The surface this antibody Fv covers on UPF0102 protein DIW44_01500, from Chloroflexota, combines an acidic helix, strands bearing aromatic and aliphatic side chains, and the C-terminal tail. All structures here are models, and every statement about binding rests on computation rather than experiment.

The target, possibly one domain of the protein: MGKWGEDCAFTFLESKGFTMMARNVRTPAGEIDLIALDNGCAVFVEVKTRSHHQAGYPEEAVTEEKLEHMIDSAEHWLQDHTEYENNWRLDVVAVTGEINTQNPQIEWFENAA

The starting design: VH: QVQLVQSGAEVKKPGASVKVSCKASGFTFRINRIHWVRQAPGQRLEWMGWIQPFNGNTIYDAKFQGRVTITRDTSASTAYMELSSLRSEDTAVYYCARSGFYPAEDNVWGQGTLVTVSS VL: DIVMTQSPDSLAVSLGERATINCKSSQSLKSSGSDIDGLAWYQQKPGQPPKLLIYWASTRASGVPDRFSGSGSGTDFTLTISSLQAEDVAVYYCKQAYTGDTFGGGTKVEIK

Predicted structure:
């Protein structure tokens, strides 16, 4: 599930012209699913995979706790990549579909927090 | 308690700049967007832009691009809005407001700051 | 750029009667694959900051009386006050939060 969702998000972001830099990056504060470049901006991506779209509820939303961990993880990575320390953001890519389908639904939330 | 407290009223001459502060308390400042909205006397609300405190990223409405600068000091839990090259039509009440990760789930407004631009 | 159009500009309604305010956006306020509309309603009384009434088109904010309800989807939205009370005299704004933020022009509600 997670590998498939990350592969889908990776391909989607490539199709948007992003340069994909890294996947599954471990930091002391947690793991970063994808790191990409968009015109010199470092984009830290959380990938959310689900089998069906849930209406009316933000269960797939990034909680305050998760958001804090994403920020801390990105800041750790930026300590070793200081060229991006003033030009970065967080995005969320939600991938909806059954594992290994070729046409998943993708929602891309730029500046997710 | 959750609140946003703004700096006091200002009187400015045309061509000057004004900087309004917005201090947050009772919530985690660095993960909540801060918006700036103004309202001229008898006029509609006008959105000016927002800032993400954790990275300092901003988005401005096209009407204010080039004249507005939104900043923050995360250690002071404070956002700032500076408007330059003031004109009489910039006379308005300026509000800051918080939104959470999803817009409109929790929306806290500052008390407003009257900025009067007169010669 | 999303344009938000409210109607009417002003509305006079007798106490206890229904008030209906419309808001139309120039494009859909739903993200792809989401049933959530990025539309909110605010109430503003003179000398006060706006107060959130409704978010996600139809969800009532905490502490907002049951007489306030929101409906609609996509591009067409409605705020309804089922039984107007004296304290409901205010200007009402819709706001999109799909991309940037944009307020409607406002609707002044008065007692007839």
């Amino acid at each position: 599930m997670g590998k498939w969702g990350e592969d889908c998000a990776f391909t989607f972001l490539e199709s948007k012209g992003f340069t994909m830099m890294a996947r599954n990056v471990r930091t002391p504060a947690g793991e970063i699913d994808l790191i990409a470049l968009d015109n010199g901006c470092a984009v830290f991506v959380e990938v959310k995979t689900r089998s069906h779209h849930q209406a009316g509820y933000p269960e797939e939303a990034v909680t305050e706790e998760k958001l804090e961990h994403m920020i801390d993880s990105a800041e750790h990575w930026l300590q070793d990549h200081t060229e991006y320390e003033n030009n970065w953001r967080l995005d969320v890519v939600a991938v909806t579909g059954e594992i290994n389908t070729q046409n998943p639904q993708i929602e891309w939330f730029e500046n997710a927090a | 308690q959750v609140q946003l407290v703004q700096s006091g009223a200002e009187v400015k001459k045309p061509g000057a700049s004004v900087k309004v502060s917005c201090k947050a308390s009772g919530f985690t400042f660095r993960i909540n967007r801060i918006h700036w909205v103004r309202q001229a006397p008898g006029q509609r609300l006008e959105w000016m832009g927002w800032i993400q405190p954790f990275n300092g990223n901003t988005i401005y409405d096209a009407k204010f691009q080039g004249r507005v600068t939104i900043t923050r000091d995360t250690s002071a839990s404070t956002a700032y809005m500076e408007l330059s090259s003031l004109r009489s039509e910039d006379t308005a009440v300026y509000y800051c407001a918080r939104s959470g990760f999803y817009p409109a789930e929790d929306n806290v407004w500052g008390q407003g700051t009257l900025v009067t631009v007169s010669s | 750029d999303i344009v938000m159009t409210q109607s009417p500009d002003s509305l006079a309604v007798s106490l206890g009667e229904r008030a209906t305010i419309n808001c139309k956006s120039s494009q859909s306020l739903k993200s792809s694959g989401s049933d959530i509309d990025g539309l909110a309603w605010y109430q503003q009384k003179p000398g006060q900051p706006p107060k959130l009434l409704i978010y996600w088109a139809s969800t009532r904010a905490s502490g907002v009386p049951d007489r306030f309800s929101g409906s609609g989807s996509g591009t067409d939205f409605t705020l309804t006050i089922s039984s107007l009370q004296a304290e409901d005299v205010a200007v009402y704004y819709c706001k999109q939060a799909y991309t940037g933020d944009t307020f409607g022009g406002g609707t002044k509600v008065e007692i007839k």

HC and LC mark the binder's heavy and light chains, each numbered sequentially, and unprefixed residues belong to the target. Each candidate is built on the baseline, the best design so far, and compared with it.

The first candidate is HC R30→N + HC I31→A + HC F54→S. The arginine forms salt bridges with D72 and E75, the isoleucine lies against E64, L67 and I71, and the phenylalanine sits among I71, W88, L90 and A113. Predicted affinity falls sharply, and no reliable pose emerges. Losing charge pairing and nonpolar bulk together probably costs too much.

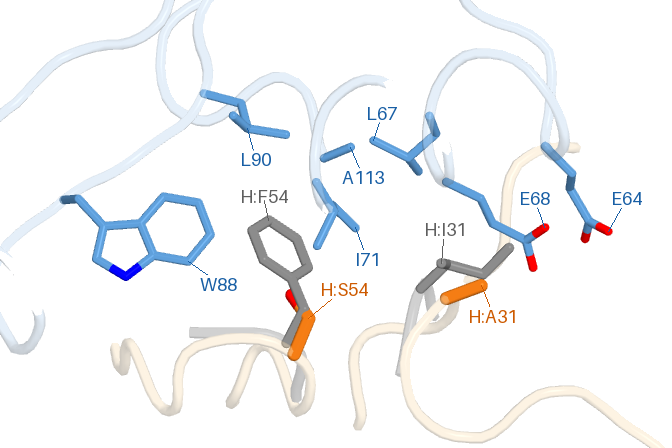
HC F54→S + HC I31→A overlaid on the baseline pose near L67, I71 and W88, with old side chains gray, new ones orange and target residues blue. The close-ups each come from a single predicted structure, whose polar contacts are dashed; only those that persist from model to model count as bonds in the text.

In HC F54→Y + HC F101→P + LC G33→N, the same ring changes along with a CDR-H3 phenylalanine touching V62, A112 and A113 and a glycine grazing E107. Computed binding is essentially unchanged, so the baseline stays. Tyrosine keeps all four of the ring's partners, suggesting room for a hydroxyl. The proline meets L67, and LC N33 pairs backbone to backbone with W108, perhaps offsetting lost packing.

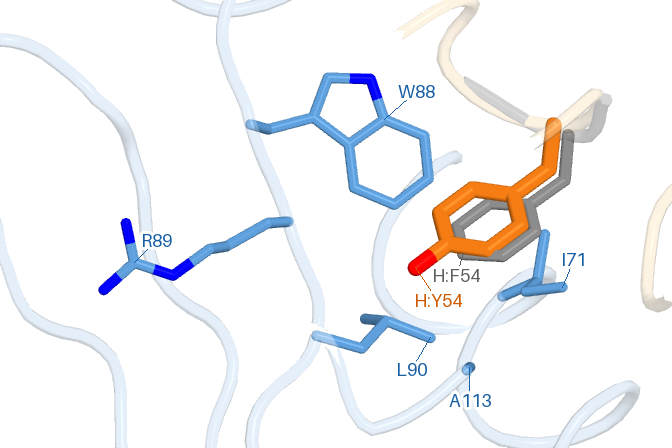
HC F54→Y beside I71, W88, L90 and A113.

HC F54→D + HC N57→E + HC Y102→F replaces that ring, a hydrogen bond donor to the W88 backbone and a tyrosine resting on A61. The predicted effect is strongly negative, with no dependable placement. Two new carboxylates, one aimed at a nonpolar patch, seem ill suited to this acidic target.

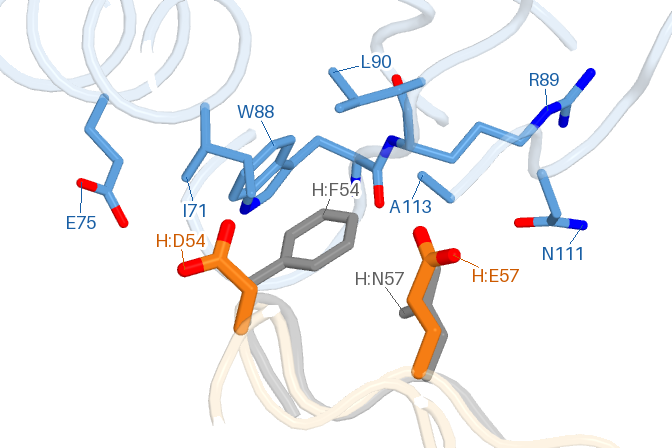
HC F54→D + HC N57→E superimposed on the baseline pose near I71, W88 and L90.

Next comes HC R33→N + HC N55→F + LC D35→N. HC R33 bonds to the N111 backbone, HC N55 lies against W88 and bonds to its backbone, and LC D35 skims H53. Computed binding goes down steeply, and the complex cannot be modelled with confidence. The shorter asparagine may not reach N111, and phenylalanine's side chain cannot hydrogen-bond to W88.

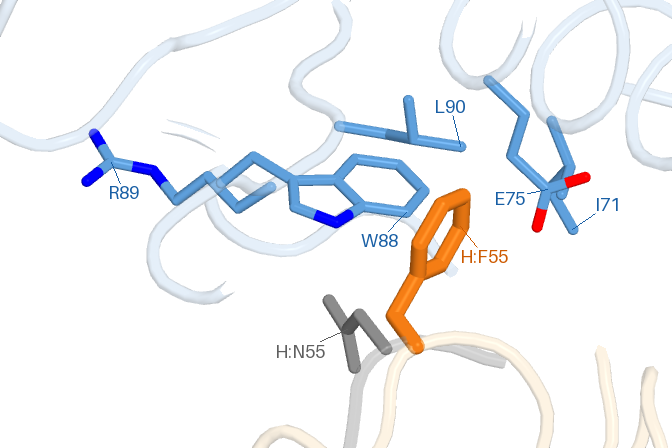
HC N55→F overlaid on the baseline pose near W88, R89 and L90.

HC Y102→L + HC P103→I + LC S34→N alters the tyrosine on A61, a proline with no lasting contact and a serine against E107. This candidate outperforms in silico and becomes the baseline. HC L102 makes a main-chain hydrogen bond with A112, HC I103 meets T63, and LC N34 bonds to the W108 backbone. The added backbone bonds may explain the gain, though no single substitution can claim it.

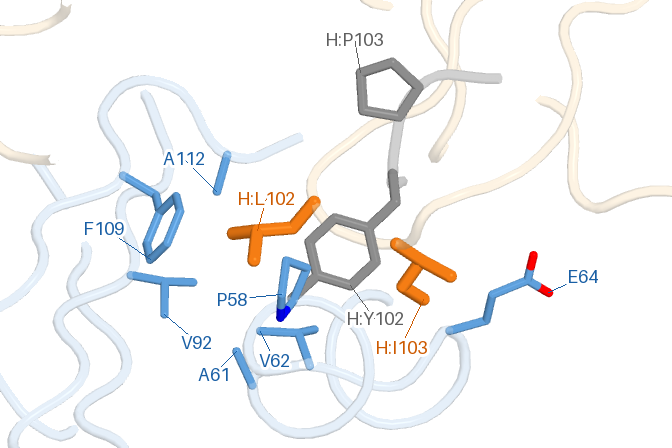
HC Y102→L + HC P103→I near A61, V62, F109 and A112.

HC Q52→M + HC F101→L + HC L102→V changes a glutamine bonded to the A113 backbone, the ring now on L67 and A113, and the leucine paired with A112. Predicted affinity decreases greatly, leaving no trustworthy pose. Methionine lacks glutamine's amide, and β-branched valine may distort the loop.

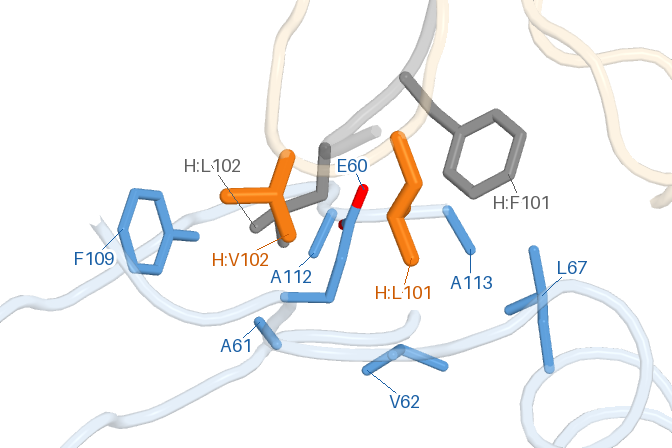
HC L102→V + HC F101→L superimposed on the baseline pose near V62, L67 and A112.

With HC R33→Y + HC L102→F + LC I36→T, the leucine changes alongside an arginine bonded to the N111 and A113 backbones and an isoleucine on F109. The candidate underperforms in silico. The pose shifts, and HC F102 reaches E59, V62, V92 and F109, but HC Y33 engages only N111 and LC T36 loses F109. The new ring's packing apparently cannot repay the losses.

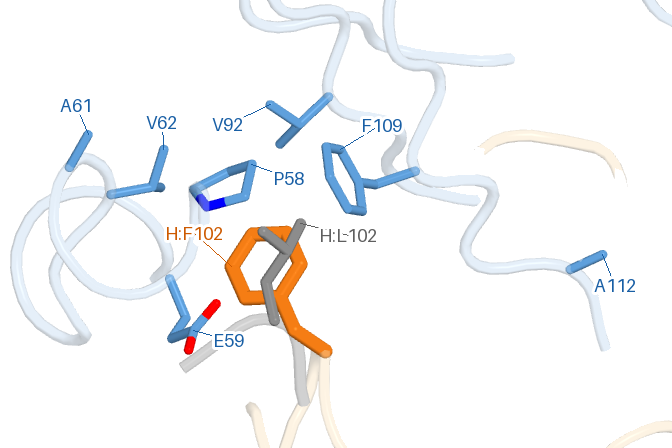
HC L102→F among E59, V62, V92 and F109.

HC N55→V + HC L102→I + LC N34→Y replaces residues bonded to the backbones of W88, A112 and W108, respectively. Predicted affinity falls a long way, and no convincing complex forms. Both asparagine amides are gone and HC 102 is again β-branched, so several backbone bonds may fail together.

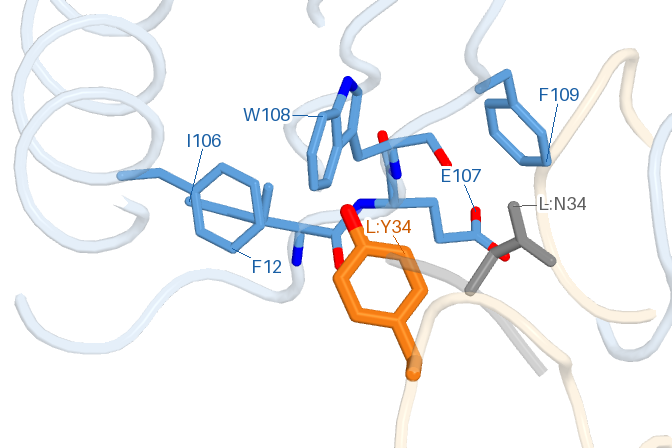
LC N34→Y overlaid on the baseline pose near E107, W108 and F109.

In HC I31→V + LC S31→N + LC T59→N, only the isoleucine has steady partners, currently E64, E68 and I71. Computed binding goes up, and all three substitutions are carried forward. Valine keeps those partners and adds L67, while HC T28 and HC N32 gain hydrogen bonds to E64. LC N31 merely brushes W108, and LC N59 has no steady contact. The smaller side chain may let CDR-H1 settle closer to the helix.

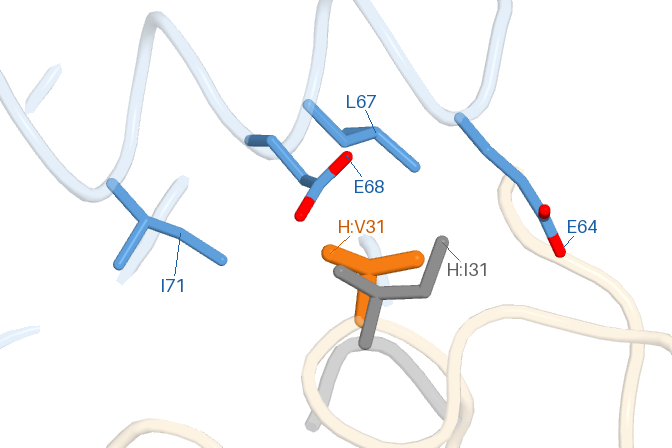
HC I31→V against E64, L67, E68 and I71.

HC I103→E + LC N31→S + LC G33→S changes residues that now graze P58 and W108, plus a glycine paired with the W108 backbone. The predicted effect is neutral, and the baseline stands. LC S33 keeps that main-chain bond, while the other two make no steady contact. HC R98 gains a salt bridge with E64 as HC N57 loses its bond to W88, changes that may cancel.

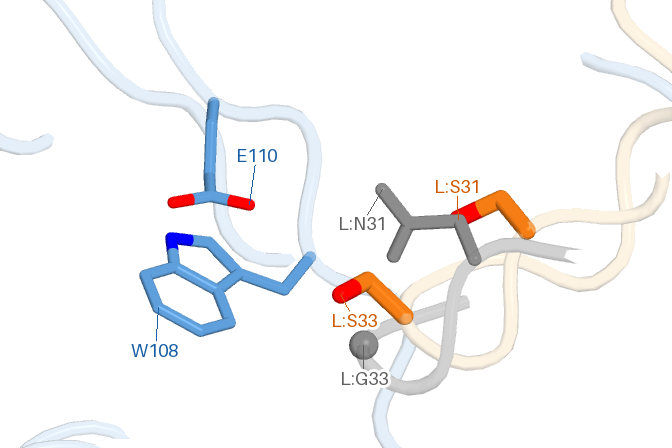
LC G33→S + LC N31→S near W108 and E110.

HC Q52→N + HC N55→M + HC I103→N alters the glutamine bonded to N111 and the A113 backbone, the asparagine on W88 and the isoleucine near P58. Predicted affinity decreases. HC N52 only skims A113, and HC M55 touches W88 without a hydrogen bond. HC N103 finds the E110 backbone, but this seems poor compensation for the lost CDR-H2 bonds.

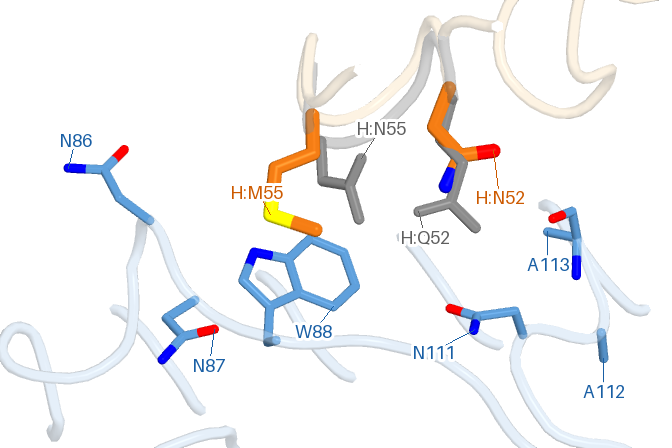
HC N55→M + HC Q52→N near W88, N111 and A113.

HC T28→S + HC I34→M + HC F101→H involves a threonine bonded to E64 and touching E68, and an isoleucine without steady target contact. The phenylalanine now lies among V62, L67, V92, A112 and A113. Predicted affinity rises, making this the baseline. HC H101 keeps L67 and bonds to E59 through both side chain and backbone, HC S28 bonds to E64 and E68, and HC M34 stays off the interface. Polar pairing with glutamates plausibly outweighs the packing given up.

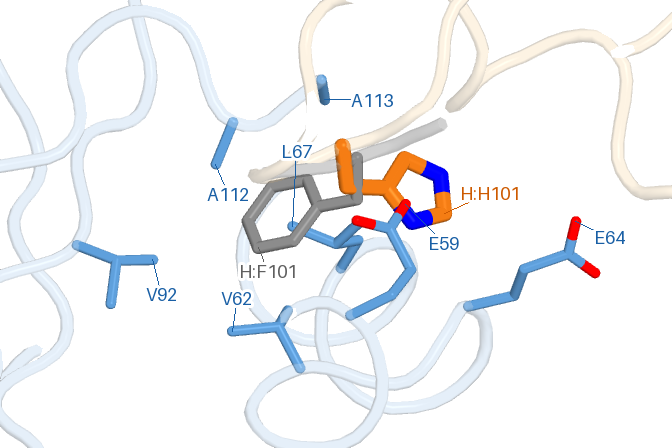
HC F101→H near E59, V62 and L67.

HC R30→G + HC F54→W + HC I103→R replaces the arginine now bridging E68, D72 and E75, the ring by W88 and an isoleucine whose backbone bonds to E59. Computed binding goes down markedly. The binder adopts a different pose, with HC W54 on P28, H76 and Q79, HC G30 barely in contact and HC R103 against E68. Lost salt bridges and an oversized ring could each dislodge it.

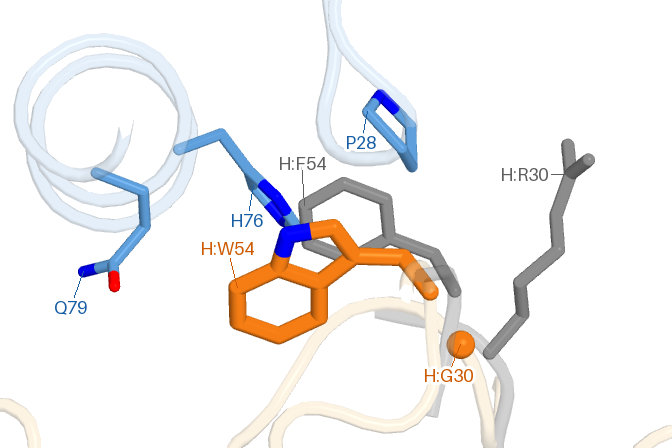
HC F54→W + HC R30→G near P28, H76 and Q79, with the baseline binder laid onto the new pose.

HC N32→R + HC G100→P + HC L102→H changes an asparagine bonded to E64, a glycine grazing E59 and the leucine, now packed against V62, V92 and F109. The predicted effect is negative. HC R32 gains a salt bridge with E64, but HC H102 touches only E59, the proline has no steady partner, and HC Q52 loses its bond to A113. Abandoning the nonpolar patch, perhaps with a stiffer loop, likely costs more than the charge pair returns.

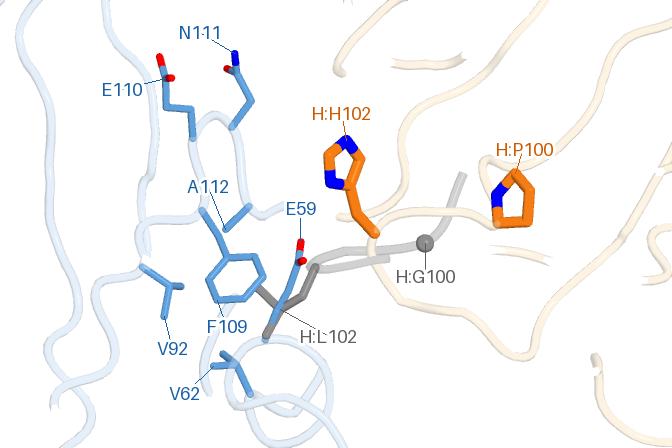
HC L102→H + HC G100→P near E59, V62, V92 and F109.

The best design overall is the baseline reached with HC T28→S + HC I34→M + HC F101→H, which retains both earlier accepted sets. Its modelled interface is confident, and it far outperforms the starting design in silico.

Its sequence: VH: QVQLVQSGAEVKKPGASVKVSCKASGFSFRVNRMHWVRQAPGQRLEWMGWIQPFNGNTIYDAKFQGRVTITRDTSASTAYMELSSLRSEDTAVYYCARSGHLIAEDNVWGQGTLVTVSS VL: DIVMTQSPDSLAVSLGERATINCKSSQSLKNSGNDIDGLAWYQQKPGQPPKLLIYWASNRASGVPDRFSGSGSGTDFTLTISSLQAEDVAVYYCKQAYTGDTFGGGTKVEIK

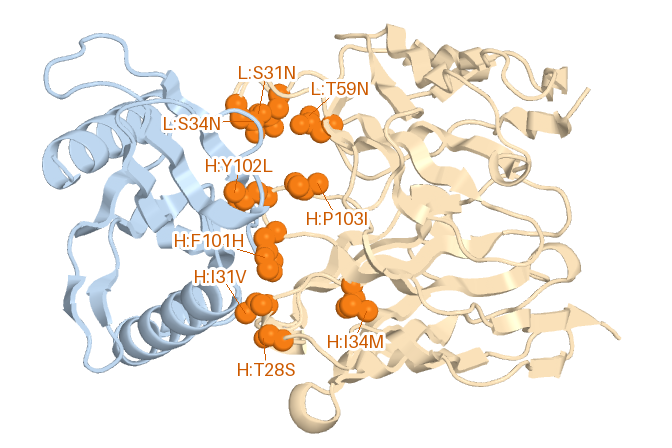
The final complex, with the target pale blue, the binder pale orange and side chains that differ from the start as orange spheres.

Substitutions were always tested in groups, so preferences at single positions remain inferences. Along the acidic stretch from E59 to E75, the predictions favor arginine at HC 30 and hydrogen-bonding side chains at HC 28, HC 32 and HC 101. The nonpolar patches appear to want a close fit: valine at HC 31 against L67 and I71, phenylalanine or tyrosine at HC 54 beside W88 and L90, leucine at HC 102 against V62, V92 and F109, and isoleucine at LC 36 on F109. Exposed target backbone at W88, W108, N111 and A113 is well served by HC N55, LC N34, HC R33 and HC Q52.

The predictions disfavor shortening those hydrogen bond donors or making them nonpolar, removing the charge at HC 30, placing a small, acidic or oversized side chain at HC 54, and trading leucine at HC 102 for a β-branched residue or a ring.